The target was the exo-beta-D-glucosaminidase Ig-fold domain-containing protein from Bacteroidales, or possibly a single domain of it. The binder was a 120-residue nanobody (VHH), numbered here sequentially rather than by an antibody scheme.

Target sequence: MPKAEVEFEYSISNDSEGAEFEVIVHNPTDKIAFFMEFILSDKVSGEPVLPVFWNDNYISLLPGETRILKGTAKDNRAEQMEILMQGYNLDN

Starting nanobody: QVQLQESGGGLVQAGGSLRLSCAASGSISKFNNLDWDRQAPGKQRELVATITRRDVETYADSVKGRFTISRDNAKNTVYLQMNSLKPEDTAVYYCNARKNTGNYGVDDYWGQGTQVTVSS

This is the structural model for those sequences.
């Protein structure tokens, strides 16, 4: 089955009110990357950080496409957070 | 695969400075996060500083303004500049490189740690 290994980078910043995050995801392949989901995760526990709001999620990328997603969380411990990704045909 | 080795720890008086280095056996440019963690005796390991692939730096509140994380991709090395050190900064400091693998998975690689002791 063909895999679409995407590239993604993110930033997480915070203040006393919470954390803001931005994901930049790019499909450099000639395949469609289907049904990608991003979550905010706690590095120590491995559990999802909740509650979160995403301006977009559950996306597919055409070959060569780049997408920017943004979100916020009430938890403000940005250094303890990371963004994890899943998708239907991503490389495992 | 990738091996990490920290150096630069030691004994320093309060108010002093140290620079930690983390040398990697391979490319560090592929990791989504490069982190410094620390663990004091009898305490949980805590995240101290992180730098992303886009060079965005984030710090624990306890070190903000005093510590600076950086990296040199050409030398495959991550640094932690520690200024205005306090006795409560005493801990073993670990370098951690993290790569997202999909399926909500992360491959992470840890160094062996370097001891930092801050005397009062």
């Amino acid at each position: 089955m063909p895999k679409a290994e995407v590239e993604f980078e993110y930033s997480i910043s915070n203040d006393s009110e919470g954390a803001e995050f931005e994901v930049i995801v790019h499909n450099p392949t000639d395949k469609i990357a289907f049904f990608m989901e991003f979550i905010l995760s706690d590095k120590v526990s491995g559990e999802p950080v909740l509650p979160v709001f995403w301006n977009d999620n559950y996306i597919s990328l055409l070959p060569g496409e780049t997408r920017i997603l943004k979100g916020t969380a009430k938890d403000n411990r940005a250094e303890q957070m990371e963004i994890l990704m899943q998708g239907y045909n991503l490389d495992n | 695969q990738v091996q990490l080795q920290e150096s630069g720890g030691g004994l320093v008086q309060a108010g002093g400075s140290l620079r930690l280095s983390c040398a990697a056996s391979g490319s560090i440019s592929k990791f989504n996060n490069l982190d410094w963690d620390r663990q004091a005796p009898g305490k949980q390991r805590e995240l101290v500083a992180t730098i992303t692939r886009r060079d965005v730096e984030t710090y624990a509140d306890s070190v903000k303004g005093r510590f600076t994380i950086s990296r040199d991709n050409a030398k495959n090395t991550v640094y932690l500049q520690m200024n205005s050190l306090k006795p409560e900064d005493t801990a073993v400091y670990y370098c951690n490189a993290r790569k997202n693998t999909g399926n909500y998975g992360v491959d992470d690689y840890w160094g062996q740690g370097t001891q930092v002791t801050v005397s009062s």

The site on the target comprised strand residues F8 to N14, E22, I24, E37, I39 and E82 to Q86, helical residues A78 to Q80, and loop residues K43, V44 and L90 to N92. All structures and binding effects were computed, not measured, and may be mistaken. Each step mutated the working design, the best nanobody up to that point, and was compared with it.

## Step 1: N100D

N100D was predicted to reduce binding greatly. In CDR3, N100 had rested against target F8 and L84 and hydrogen-bonded to the backbone of I83; the variant could not be placed reliably. Aspartate cannot donate a hydrogen bond, and its charge probably suited these hydrophobic neighbours poorly. The mutation was discarded.

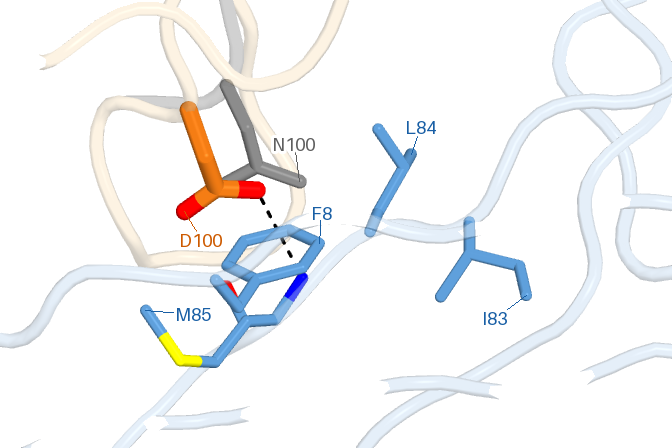
N100D near target F8, I83, L84 and M85, with the old side chain gray, the new one orange and target residues blue. Only one of the repeated predictions is pictured each time, with dashes for its possible hydrogen bonds; only those that persist from model to model count as bonds in the text.

## Step 2: T58N

When T58N was introduced, predicted binding improved. Like threonine, the CDR2 asparagine hydrogen-bonded to the target's I12 backbone and lay against A78 and E79. The benefit may have been indirect: binder N33 gained a hydrogen bond to target K43, and binder R54 gained contact with Y10 and a salt bridge to E22. T58N entered the working design.

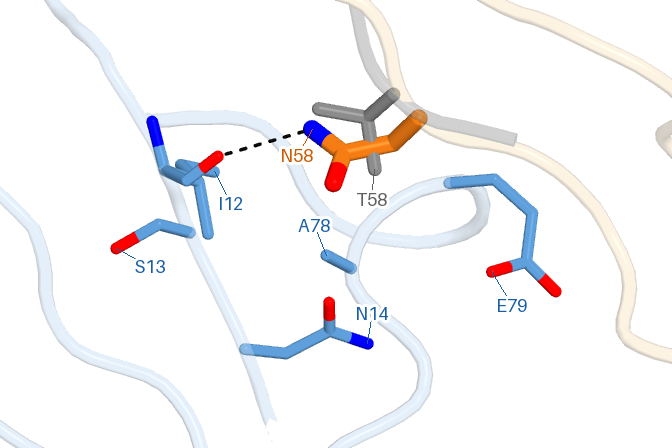
T58N beside target I12, A78 and E79.

## Step 3: N32F+N33W+R54I

The computed outcome of N32F+N33W+R54I was strongly negative, and no dependable complex emerged. In CDR1, N32 had only grazed target F8 and Y10, while N33 had hydrogen-bonded to Y10 and K43. In CDR2, R54 had contacted target E9, Y10 and I24 and paired with E22. Added bulk or lost polar bonds could have been responsible, but the mutations were not separated. None was kept.

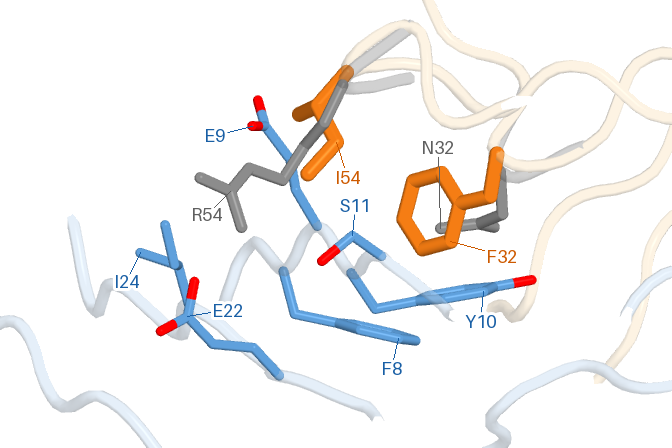
R54I and N32F, overlaid on the earlier pose, near target F8, E9, Y10, E22 and I24.

## Step 4: N103I

In the N103I variant, predicted recognition of the target was much poorer, with no well-defined binding mode. N103 in CDR3 had made a main-chain hydrogen bond with target M85. Isoleucine could in principle make it too, so a change in loop shape was the suspected cause. Asparagine stayed.

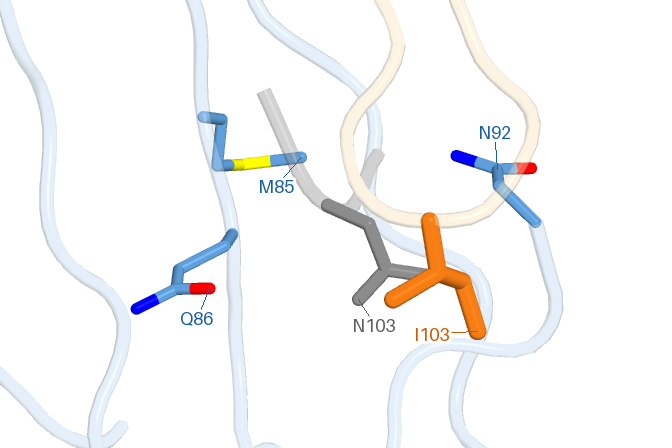
N103I, overlaid on the earlier pose, near target M85, Q86 and N92.

## Step 5: D35F+Y59V+Y104E

D35F+Y59V+Y104E sharply reduced modelled binding and left the complex unresolved. D35 in CDR1 had formed a salt bridge with target K43, whereas Y59 in CDR2 had merely brushed E79. Y104 in CDR3 had lain across target E37, I39 and L84 to Q86, hydrogen-bonding to E37 and, through its backbone, to M85. This step alone could not apportion the loss, and the set was dropped.

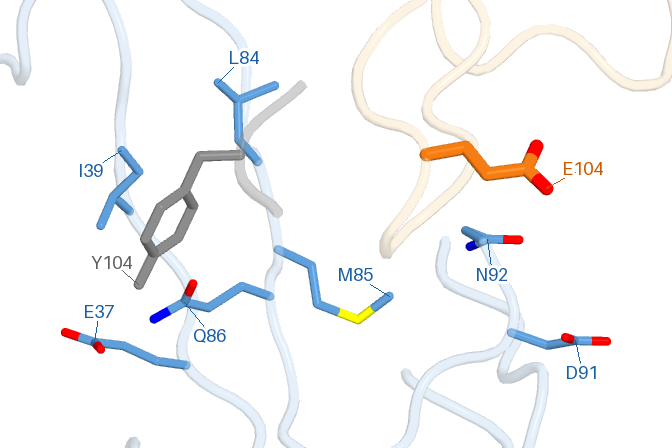
Y104E, overlaid on the earlier pose, near target E37, I39 and L84 to Q86.

## Step 6: D35W

With D35W introduced, binding was expected to weaken severely. The variant had no reliable placement, plausibly because a large neutral ring could not replace the salt bridge from binder D35 to target K43. Aspartate was retained.

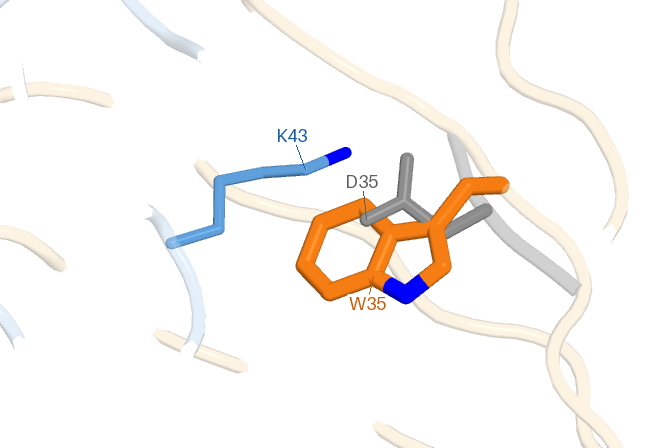
D35W beside target K43.

## Step 7: T52P+N103D+Y104N

The computed effect of T52P+N103D+Y104N was strongly negative, with no convincing complex. T52 in CDR2 had touched target Y10 and hydrogen-bonded to its backbone. Proline removed that hydroxyl, while the CDR3 mutations added a charge and removed the Y104 ring where the loop met target M85. Any of these might have mattered, and all were discarded.

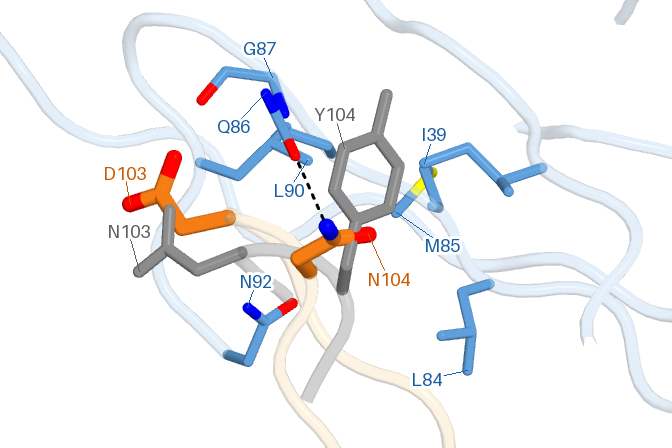
Y104N and N103D near target I39, L84, M85 and Q86.

## Step 8: T101G

In the T101G variant, modelled recognition was far poorer and the binding mode uncertain. T101 had made only marginal contact with target N92, which did not explain so large a loss; glycine may have made CDR3 too flexible. Threonine stayed.

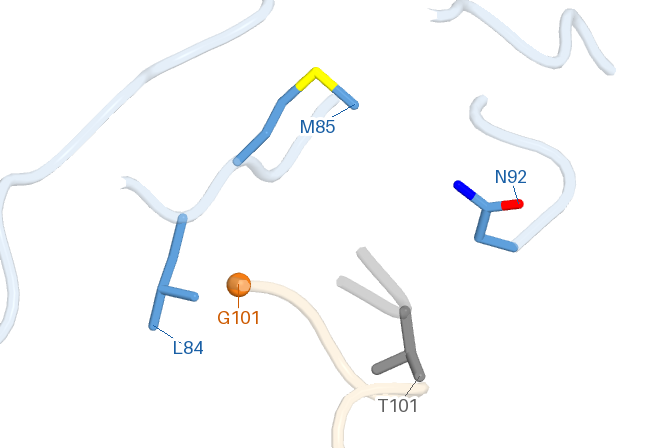
T101G, overlaid on the earlier pose, near target L84, M85 and N92.

## Step 9: V56T

V56T improved predicted binding. Valine at this CDR2 position had simply rested on target S11. Threonine, nearly identical in shape, preserved that contact and added a hydrogen bond to the I12 backbone, the likely source of the gain. The mutation joined the working design.

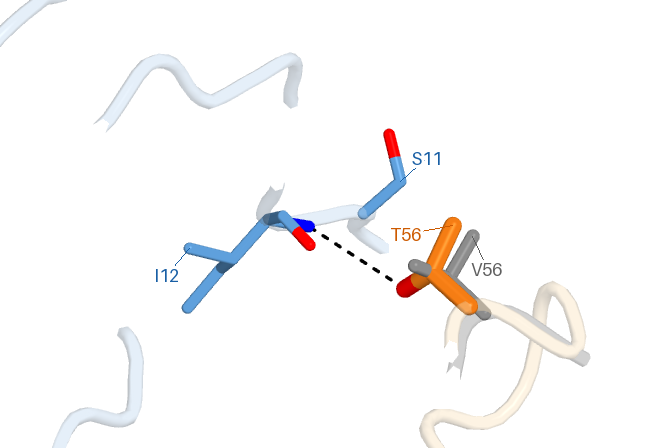
V56T beside target S11 and I12.

## Step 10: Y104E

When Y104E was introduced alone, predicted binding weakened greatly and the nanobody could not be positioned with confidence. Glutamate removed the ring covering target I39, L84 and M85, and would have brought like charge toward E37, the tyrosine's hydrogen-bond partner. This mutation was thus enough to account for a loss like that in step 5. It was not kept.

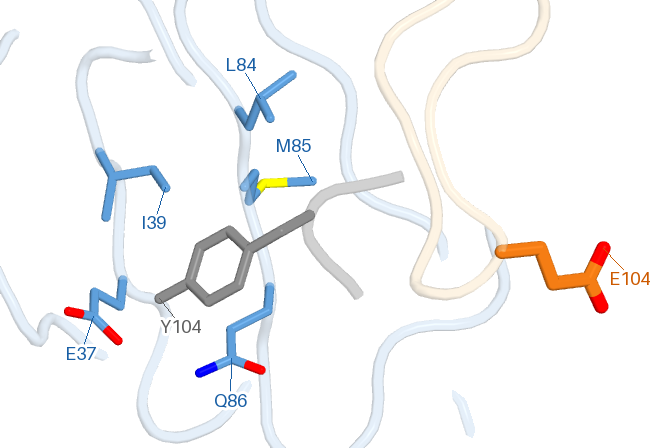
Y104E, overlaid on the earlier pose, with target E37, I39, L84, M85 and Q86.

## Step 11: D35E

The computed outcome of D35E was negative. Glutamate kept the salt bridge to target K43, and binder T56 gained contact with I12. However, binder N33 lost its hydrogen bond to Y10 and its packing against K43, and binder T50 lost its hydrogen bond to K43. The longer side chain apparently disturbed the arrangement around the lysine, and D35 remained.

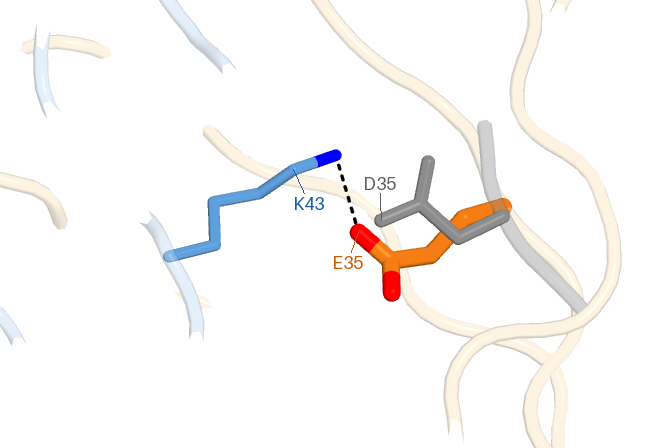
D35E beside target K43.

## Step 12: N58T

In the N58T variant, predicted recognition was much poorer, without a trustworthy complex. Binder N58 had engaged the target's I12 backbone, A78 and E79, but threonine had done the same in the starting design. The contacts therefore did not explain the size of the loss, although position 56 had changed in the meantime. N58 was retained.

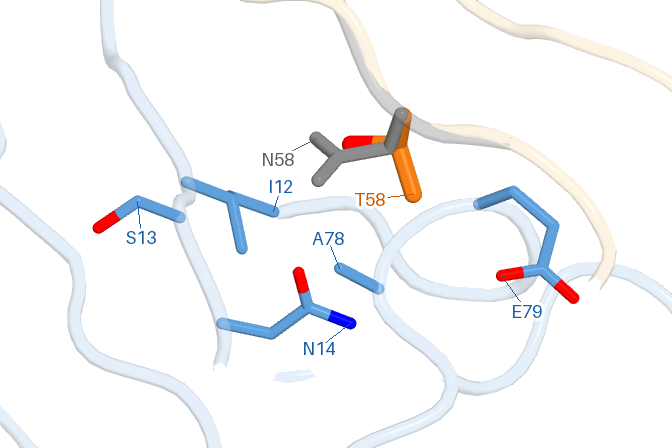
N58T, overlaid on the earlier pose, near target I12, A78 and E79.

## Step 13: R53S

R53S increased predicted binding. Arginine at this CDR2 position had contacted target E9 and hydrogen-bonded to the F8 backbone; serine kept E9 and bonded to the Y10 backbone instead. Binder R54 gained a main-chain hydrogen bond with Y10, although binder N33 lost its packing against K43. The small residue probably let CDR2 settle closer to the target strand. R53S was carried forward.

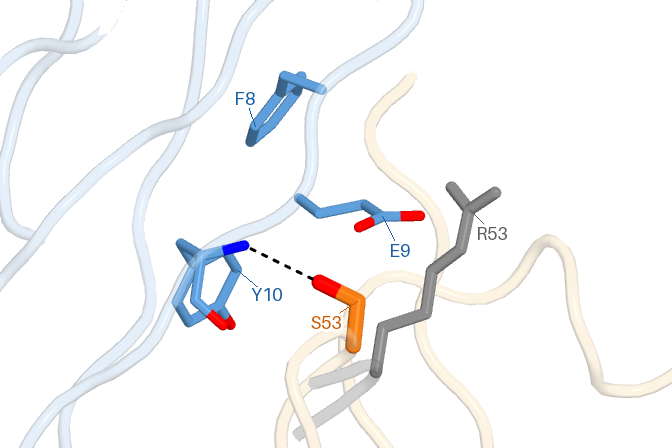
R53S beside target F8, E9 and Y10.

## Step 14: T52N+T56P+N58F

With T52N+T56P+N58F introduced, modelled binding weakened greatly. Binder N52 still touched target Y10 but lost the hydrogen bond to its backbone. P56 made no persistent contact and F58 reached only E79, so neither bonded to I12. Binder R54 also lost its main-chain bond with Y10, and new packing of binder N32 against F8 and Y10 did not compensate. CDR2 seemed to depend on these backbone bonds collectively, and the set was discarded.

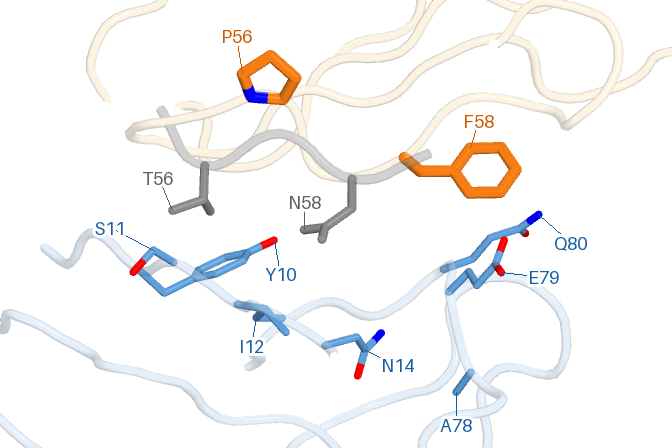
N58F and T56P near target S11, I12, A78 and E79.

## Step 15: S53H

The computed outcome of S53H was strongly negative. Histidine hydrogen-bonded to target E9 but gave up the serine's bond to the Y10 backbone. Binder R54 lost both its main-chain bond with Y10 and its contact with S11. As with arginine, a larger residue appeared to hinder close approach to the strand. Serine stayed.

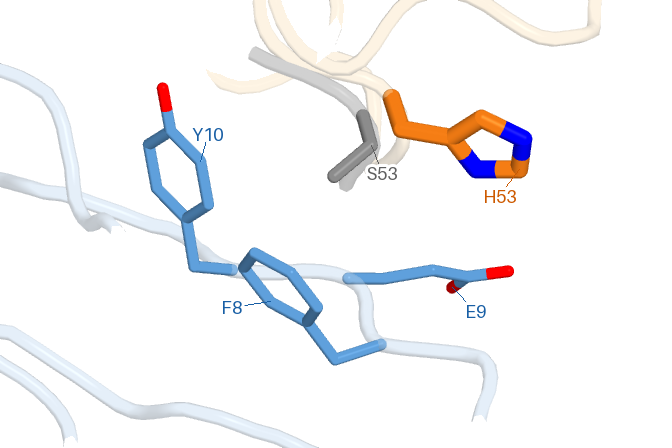
S53H beside target F8, E9 and Y10.

## Step 16: N100H

In the N100H variant, predicted recognition was essentially unchanged. Binder N100 at this stage lay against target F8 and L84; histidine kept these contacts, reached M85 and hydrogen-bonded to its backbone. The position seemed to tolerate another neutral hydrogen-bond donor, but the added contacts brought no clear advantage, and N100 remained.

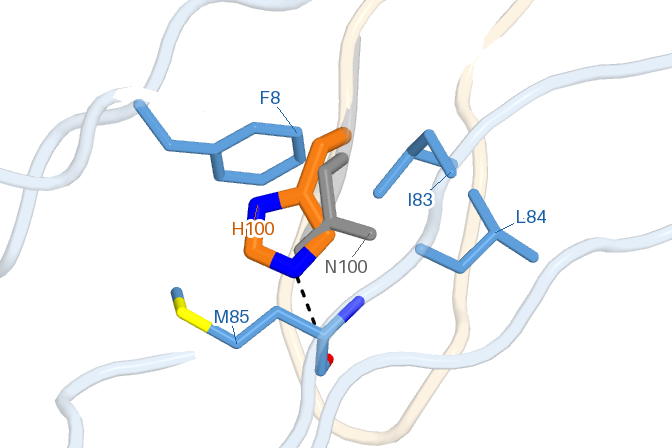
N100H near target F8, I83, L84 and M85.

## Step 17: N33S+G102V+D108E

N33S+G102V+D108E improved predicted binding. In CDR3, G102 had scarcely reached target M85, whereas V102 nestled against L90, D91 and N92 and hydrogen-bonded to N92 through its backbone. S33 gave up the asparagine's bond to target Y10, and position 108 had no lasting contact in either form.

Elsewhere, binder N100 regained its bond to the I83 backbone and binder N32 contacted Y10. Binder N103 lost its bond with M85, and binder R98 came close to the like charge of K43. The valine was a plausible contributor but was never tested alone. All three mutations entered the working design.

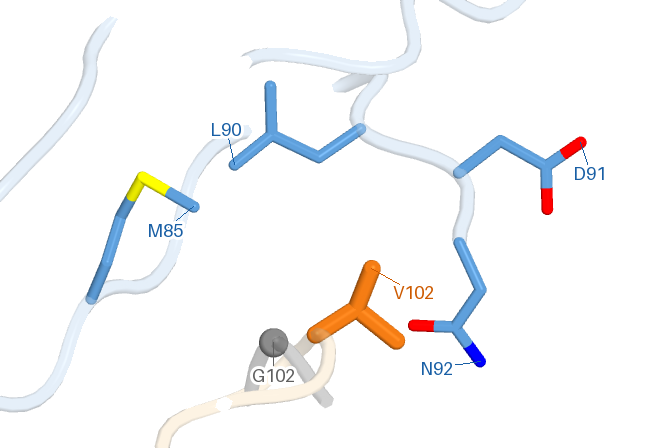
G102V near target M85, L90, D91 and N92.

## Step 18: S33L+S53Y+N100D

When S33L+S53Y+N100D was introduced, predicted binding fell steeply and no reliable complex was obtained. Binder S33 had only skimmed target Y10 and K43, while S53 and N100 had bonded to the backbones of Y10 and I83, respectively. The loss was consistent with the earlier results for N100D and for bulk at position 53, but could not be assigned to one mutation. None was kept.

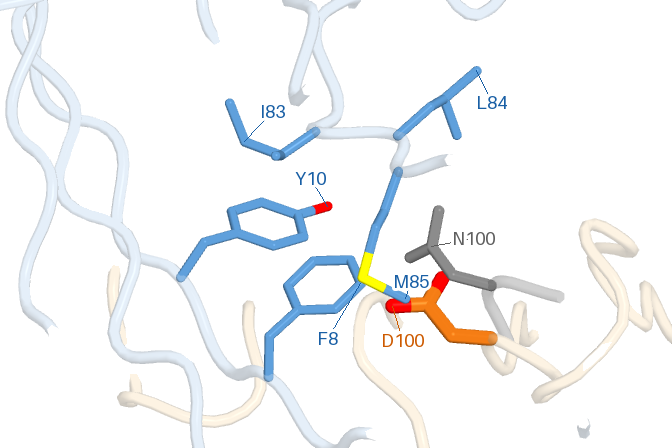
N100D, overlaid on the earlier pose, near target F8, I83 and L84.

## Final design and target preferences

The best design overall came from step 17 and carried N33S+R53S+V56T+T58N+G102V+D108E. It was predicted to bind far better than the starting nanobody, with a confidently modelled interface.

Final nanobody: QVQLQESGGGLVQAGGSLRLSCAASGSISKFNSLDWDRQAPGKQRELVATITSRDTENYADSVKGRFTISRDNAKNTVYLQMNSLKPEDTAVYYCNARKNTVNYGVDEYWGQGTQVTVSS

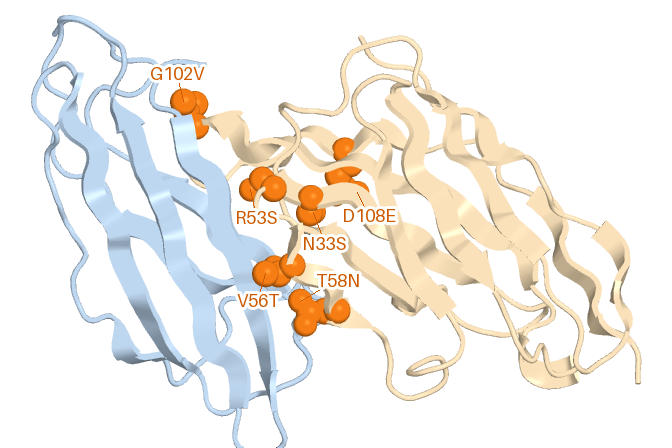
The final complex, with the target pale blue, the binder pale orange and side chains that differ from the start as orange spheres.

The predictions favored small polar CDR2 side chains able to hydrogen-bond to the target backbone: T52 and S53 at Y10, and T56 and N58 at I12, with R54 lying along the same strand. Target K43 was best served by the short acidic D35, supported by binder T50. In CDR3, the models favored aromatic Y104 over target E37, I39 and L84 to Q86, and a neutral donor, asparagine or histidine, at position 100. Hydrophobic V102 against the target's L90 to N92 loop was supported only in combination with other mutations.

The predictions disfavored negative charge at binder positions 100 and 104, larger residues at 35 and 53, and the joint removal of CDR2's hydrogen bonds to the target backbone. They also argued against glycine at 101 and isoleucine at 103, where the shape of the loop may have mattered more than direct side-chain contact.